Q: What is the starting design, and how does it sit on its target?

A: It is a nanobody against a DUF1637 domain-containing protein from Carnobacteriaceae. The effects on binding described here are plausible, but they and the structures are computed, not measured.

Q: The target's sequence is: MGNIANQAGVCFSFDTFKTVKKVLAKSEKIDRHNHIGHQIVFVIVKGSVTVLLDGQEEHLLTPGTVLTFNGEHTIEAEANEHSEIFVTLIKE

The starting nanobody, numbered sequentially along its chain, is: QVQLVESGGGSVQAGGSLRLSCAASGRTDDIYQVAWFRQAPGKERENVAVIGFGNGGTYYAESVKGRFTISRDNAKNTVYLQMNSLKPEDTAVYYCAAYTRRLSRSGRPRYSSYWGQGTQVTVSS

Here is the predicted structure of the unmutated complex.
Amino acid sequence: MGNIANQAGVCFSFDTFKTVKKVLAKSEKIDRHNHIGHQIVFVIVKGSVTVLLDGQEEHLLTPGTVLTFNGEHTIEAEANEHSEIFVTLIKE
Amino acid sequence: QVQLVESGGGSVQAGGSLRLSCAASGRTDDIYQVAWFRQAPGKERENVAVIGFGNGGTYYAESVKGRFTISRDNAKNTVYLQMNSLKPEDTAVYYCAAYTRRLSRSGRPRYSSYWGQGTQVTVSS
């Protein structure tokens, strides 16, 4: 049985993972934070987002790009234009 | 290390065209993606276009889609930005950025970014 979600906010919340859709305005920032005990999957579907891991490892993400990292590391991001992303937190 | 040199900037009237070049040197085999950014005085830097070196995927900001084309030459060391139908709003310093991936001795990937010094584009009415 399949489930579909496309609205901003919590898309799915299961015992093993949670998926959130974020819609970011141009220049909107995601403040530095982490998710201890999770593996993070960051998918961009619209726009362009610059991500900084641990304050130094920079990634430029565009639609069709997937970034994964262990949640022990911090992430911060800035949208280079109106952007839409899915963030999945997978419990370890 | 990677060094980037932008060229091709200048002044042009609205409706005109310019072609920017981003020449890469150094450890260019590590580059997996190149982007063009621009920054006008008093404004935040914005992403204009991106080209991936793997499958050749491209991205364009909505403000330039249909007018700008990013491309890569056969030698793989130079990326171009063809800018057509230029508008005064396109006036900015244009920067190229290269994104690299390199495996460490442990096999873990290491990611870095490198930036050129920029080239001025001025579009007059």
């Amino acid at each position: 049985m399949g489930n579909i979600a496309n609205q901003a906010g919590v898309c799915f919340s299961f015992d093993t993972f949670k998926t959130v859709k974020k819609v970011l305005a141009k220049s909107e920032k995601i403040d530095r934070h982490n998710h201890i005990g999770h593996q993070i999957v960051f998918v961009i579907v619209k726009g362009s987002v610059t991500v900084l891991l641990d304050g130094q490892e920079e990634h430029l993400l565009t639609p069709g790009t997937v970034l994964t990292f262990n949640g022990e590391h911090t992430i911060e991001a800035e949208a280079n234009e109106h952007s839409e992303i899915f963030v999945t937190l997978i419990k370890e | 290390q990677v060094q980037l040199v932008e060229s091709g900037g200048g002044s042009v009237q609205a409706g005109g065209s310019l072609r920017l070049s981003c020449a890469a040197s150094g450890r260019t085999d590590d580059i997996y993606q190149v982007a063009w950014f621009r920054q006008a005085p008093g404004k935040e830097r914005e992403n204009v276009a991106v080209i991936g070196f793997g499958n050749g995927g491209t991205y364009y900001a909505e403000s330039v889609k249909g007018r700008f084309t990013i491309s890569r030459d056969n030698a793989k060391n130079t990326v171009y930005l063809q800018m057509n139908s230029l508008k005064p709003e396109d006036t900015a310093v244009y920067y190229c950025a290269a994104y690299t991936r390199r495996l460490s001795r442990s096999g873990r990937p290491r990611y870095s970014s490198y930036w050129g010094q920029g080239t001025q584009v001025t579009v007059s009415s």

Which residues meet?

A: The binder's CDR3 lies against the target strand running from Glu57 to Leu60, while Tyr59 in its CDR2 rests on neighbouring loops. The binder's Gln33 hydrogen-bonds to the backbone of target Leu60, and Phe37 packs against that leucine. Elsewhere in the framework, Glu44 and Asn47 hydrogen-bond to the target's Ser27 and Ser48 respectively, and Glu46 forms a salt bridge with its Lys26. This design is the first parent, and any variant that scores above the parent replaces it.

Q: What happens with R108D, Y111R and S113G in the binder's CDR3?

A: Arg108 grazes the target's His73, Tyr111 packs against its Glu57 and His59, and Ser113 hydrogen-bonds to its Glu58. The variant scores below the parent. It has no reliable pose, so its contacts are unknown, but losing both an aromatic ring and a hydrogen bond may loosen the loop's hold.

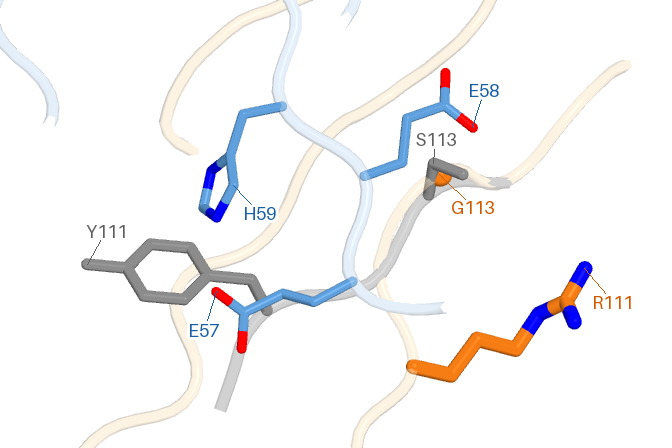
Y111R and S113G are overlaid on the parent's pose by target Glu57, Glu58 and His59, with old side chains gray, new ones orange and target residues blue. Each close-up shows one of several predicted models, with close polar atoms joined by dashes; the discussion ignores those that don't recur across predictions.

Q: How about Y59N with Y111F?

A: Tyr59 covers the target's Gly47, Ser48, Thr62 and Pro63 and hydrogen-bonds to its Glu81, while Tyr111 rests on the strand. Computed binding goes down sharply, and the placement becomes uncertain. Asparagine is probably too small to cover that patch, though the hydroxyl missing from position 111 could also matter.

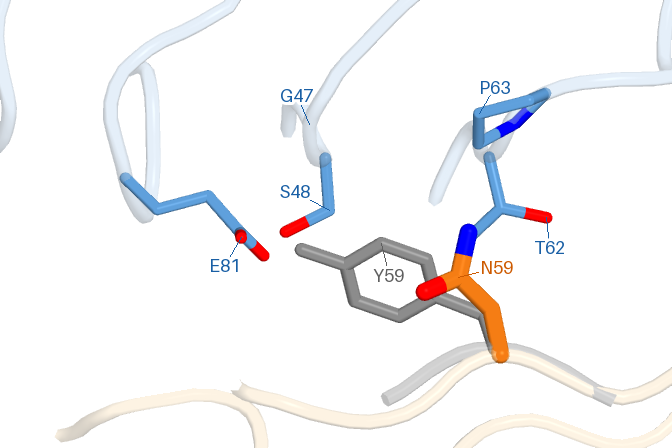
Y59N is shown with target Gly47, Ser48, Thr62, Pro63 and Glu81.

Q: And Y59G, R108Y and S113R?

A: These replace the tyrosine on the target's loops, the arginine skimming its His73 and the serine bonded to its Glu58. Predicted affinity falls steeply, with no dependable pose. Glycine removes a whole contacting side chain, which could mask any benefit from the other substitutions.

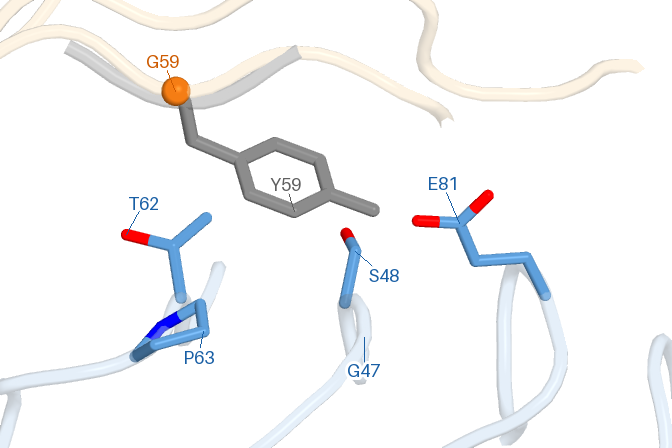
Y59G appears beside target Thr62, Pro63 and Glu81.

Q: What do Y59W and Y99L do?

A: Tyr59 lies on the loop patch. Tyr99, in CDR3, hydrogen-bonds to the target's Glu58 and packs against that residue and Leu60. This variant is expected to be a much weaker binder and cannot be placed with confidence. Tryptophan may fit the patch poorly despite being aromatic, and leucine offers no hydrogen bond.

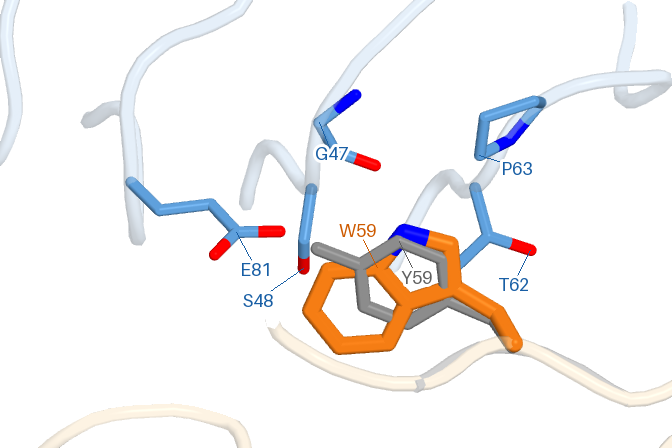
Y59W is drawn near target Gly47, Ser48 and Pro63.

Q: Suppose Y99L comes with Y111P and S113G.

A: The original residues together hold the target strand from Glu57 to Leu60. The variant scores far below the parent, and its position is unresolved. It sheds much of CDR3's contact surface, and proline and glycine may also alter the loop's shape.

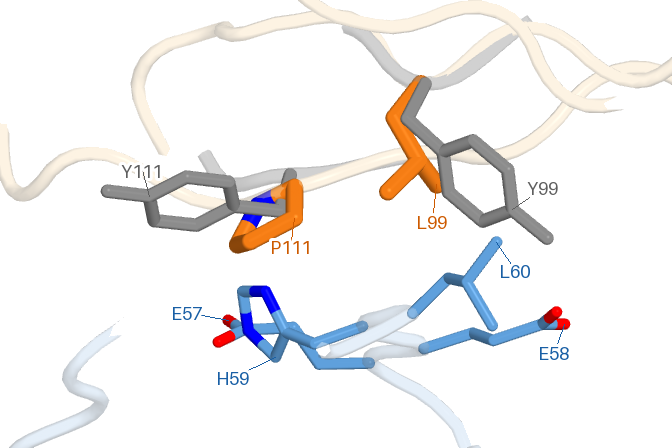
Y99L and Y111P face target residues Glu57 through Leu60.

Q: What about Y32F, Y59T and Y99L?

A: Tyr32, in CDR1, only brushes the target's His59, whereas Tyr59 sits on its loops and Tyr99 on its Glu58 and Leu60. Computed binding goes far down, leaving no trustworthy pose. Trading the latter two rings for smaller side chains seems the likelier cause.

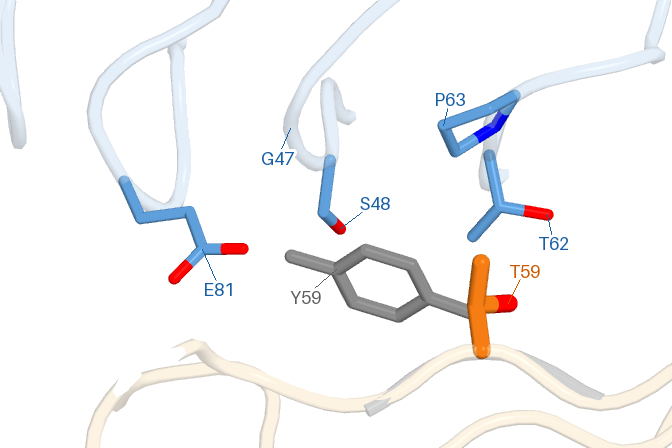
Y59T is shown by target Ser48, Thr62 and Glu81.

Q: How does the combination of Y59N, Y99F and Y111I fare?

A: It changes the tyrosines on the target's loops, on its Glu58 and Leu60, and on its Glu57 and His59. There is a large fall in predicted affinity, and no clear binding arrangement emerges. Phenylalanine and isoleucine remain hydrophobic, but that may not make up for the lost rings and hydroxyls.

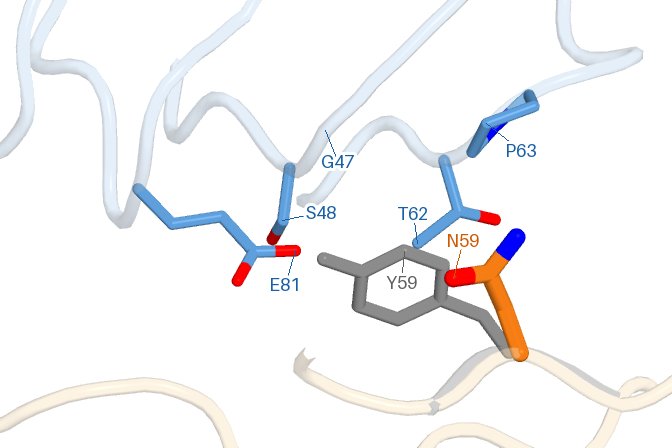
Y59N appears with target Gly47, Pro63 and Glu81.

Q: What if the substitutions are Y32F and Y59F?

A: Tyr32 lightly touches the target's His59, and Tyr59 both packs on the loops and bonds to its Glu81. The variant scores far below the parent, without a convincing pose. Only hydroxyl groups are removed, which suggests the bond to Glu81 matters, although a role for Tyr32 cannot be excluded.

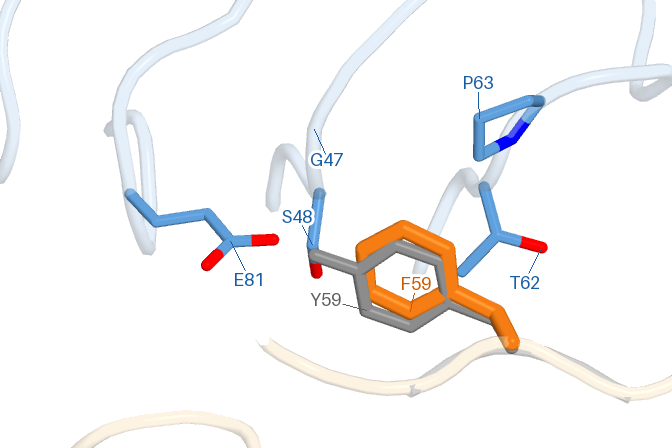
Y59F is drawn beside target Thr62, Pro63 and Glu81.

Q: And Y32T, V50N and Y59H together?

A: Tyr32 is at the margin by target His59, while the binder's Val50 and Tyr59 both pack against target Thr62. A much weaker binder is expected, and its placement is doubtful. Asparagine makes a hydrophobic contact polar, and histidine may lack tyrosine's reach.

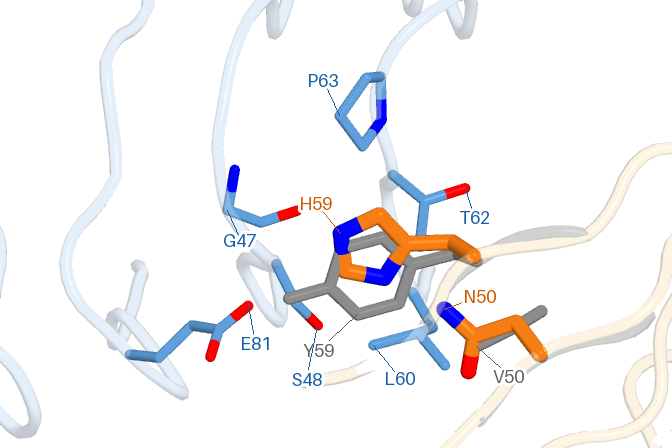
Y59H and V50N are shown near target Leu60, Thr62 and Pro63.

Q: What comes of F53L and P109I?

A: Neither Phe53 in CDR2 nor Pro109 in CDR3 touches the target consistently. Predicted affinity falls a long way, and no pose is reliable. Contacts do not explain this; one or both residues may support the binder's loop shapes.

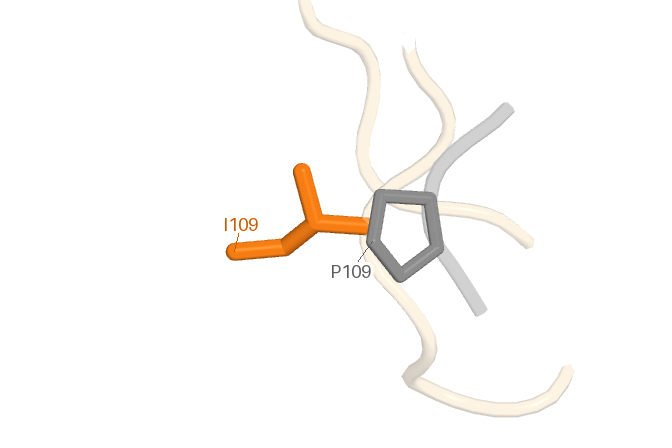
P109I is shown with no target residue close enough to draw.

Q: What about Y59L, Y99W and Y111F?

A: Tyr59 covers the target's loops, and Tyr99 and Tyr111 line its strand. Computed binding goes down heavily, with the orientation left unsettled. All the replacements are hydrophobic, so the site may need tyrosine's particular shape or hydroxyl at one or more of these positions.

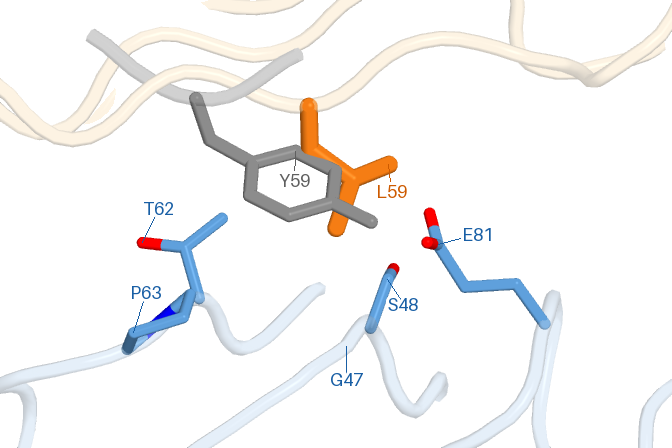
Y59L lies by target Gly47, Ser48 and Thr62.

Q: How do R108K and S113R fare?

A: Arg108 has a glancing contact with the target's His73, and Ser113 packs against and hydrogen-bonds to its Glu58. This variant scores above the parent and takes its place, carrying both substitutions forward. Arg113 packs against target Glu58 and forms a salt bridge with it, while the binder's Tyr99 loses contact with that glutamate. Lys108 makes no lasting contact. The charge pairing is the likely gain, though it is not isolated. S113R also appeared alongside Y59G and R108Y, so it evidently cannot offset every other change.

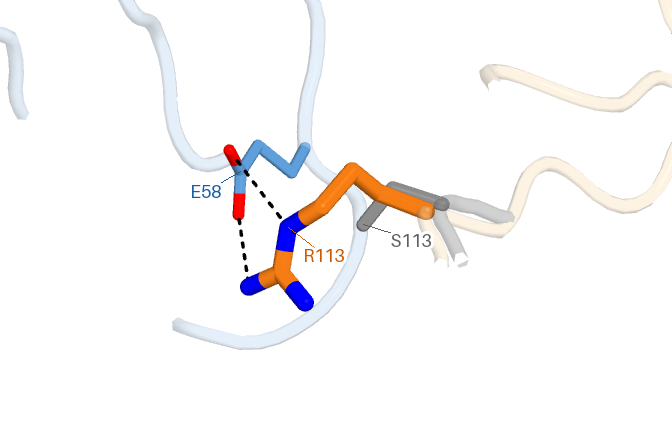
S113R is shown with target Glu58.

Q: From this parent, what do Y111N and R113N do?

A: Tyr111 rests on the target's Glu57 and His59, and Arg113 pairs with its Glu58. Predicted affinity falls markedly, and the pose becomes unreliable. Short, neutral asparagines probably replace neither the ring's surface nor the positive charge.

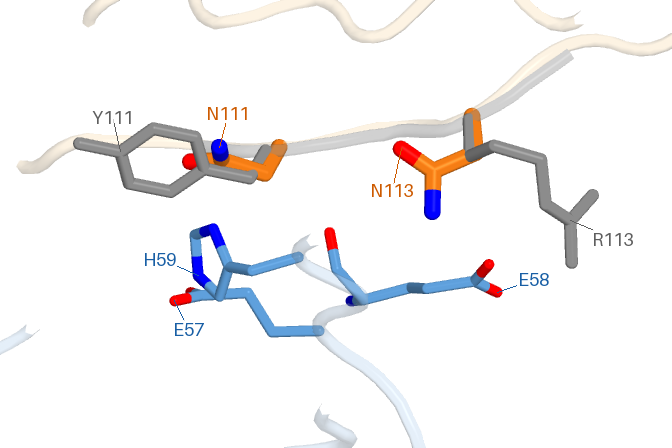
Y111N and R113N appear beside target Glu57, Glu58 and His59.

Q: And V50Y with Y59S?

A: Val50 touches the target's Thr62, and Tyr59 packs on its Gly47, Ser48, Thr62 and Pro63. The variant scores far below the parent and has no well-defined placement. A ring at position 50 apparently cannot stand in for the one at 59, and may crowd the interface.

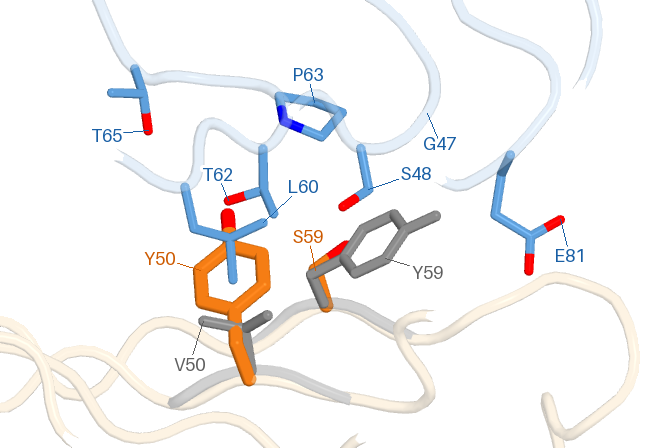
Y59S and V50Y are drawn near target Leu60, Thr62 and Pro63.

Q: What happens with Y32L and Y111K?

A: Tyr32 skims the target's His59, and Tyr111 packs against its His59 and Glu57. This is expected to be a far weaker binder, with an uncertain pose. Lysine could in principle pair with the glutamate, but flat packing may matter more here than charge. The loss of Tyr32 could also contribute.

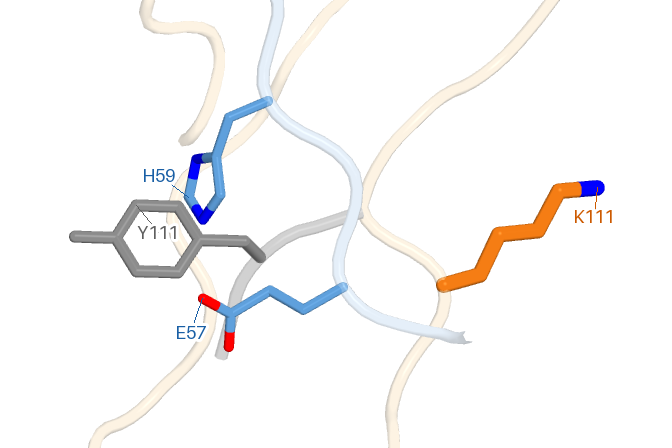
Y111K is shown by target Glu57 and His59.

Q: How about Y32R and Y59V?

A: Tyr32 sits at the edge of target His59, and Tyr59 spans the loop patch. Computed binding goes down greatly, and the binder's position is again unclear. Valine probably covers too little of the patch, though this variant also changes Tyr32.

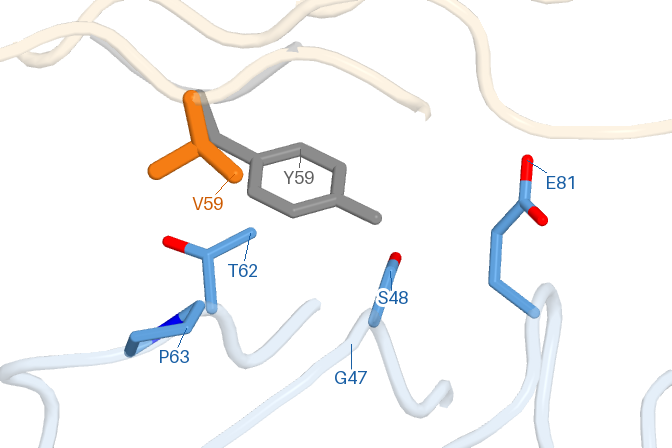
Y59V appears near target Gly47, Ser48 and Pro63.

Q: What do G52N, G54L and G57N do?

A: None of these glycines in the binder's CDR2 keeps a contact with the target. Predicted affinity rises, and all three substitutions are kept. The new side chains make no stable contacts either, so the interface offers no direct explanation. Replacing flexible glycines might steady the loop leading to Tyr59.

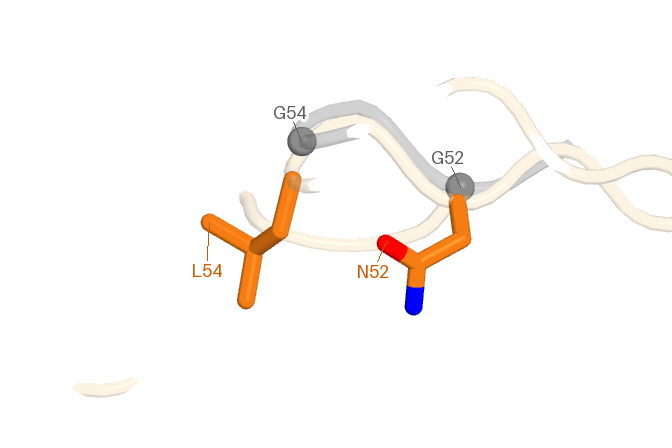
G52N and G54L are shown with no target residue near enough to draw.

Q: Which design is best overall?

A: The one combining G52N, G54L, G57N, R108K and S113R. It scores far above the start, and its predicted interface is moderately confident.

Its sequence is: QVQLVESGGGSVQAGGSLRLSCAASGRTDDIYQVAWFRQAPGKERENVAVINFLNGNTYYAESVKGRFTISRDNAKNTVYLQMNSLKPEDTAVYYCAAYTRRLSRSGKPRYSRYWGQGTQVTVSS

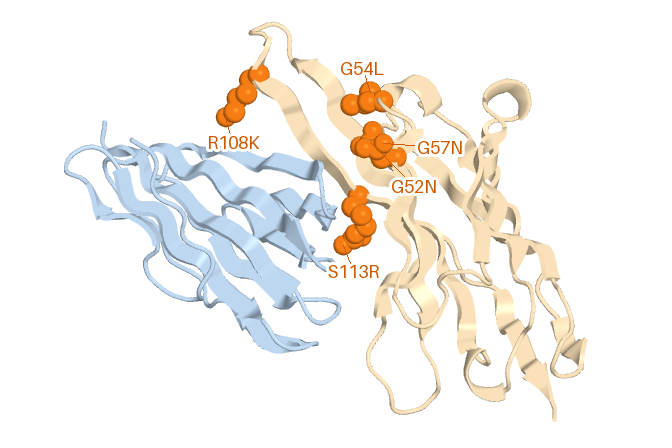
The final complex shows the target in pale blue and the binder in pale orange, with side chains that differ from the start as orange spheres.

Q: What does this target want from a binder?

A: The predictions favor tyrosine at binder position 59, covering the target's loops and hydrogen-bonding to its Glu81. Along the target strand, they favor Tyr99 against Leu60, Tyr111 against Glu57 and His59, and a long, positive side chain at 113 to pair with Glu58. A small hydrophobic residue at binder position 50 appears to suit target Thr62. The binder's Gln33, Phe37, Glu44, Glu46 and Asn47 complete the interface but are never varied.

The predictions argue against replacing the interface tyrosines, even with other aromatics, although every such substitution comes with others, so individual costs are uncertain. Lack of contact does not make a position free to change, either: computed binding goes up when the CDR2 glycines are replaced together, but far down when the binder's Phe53 and Pro109 are.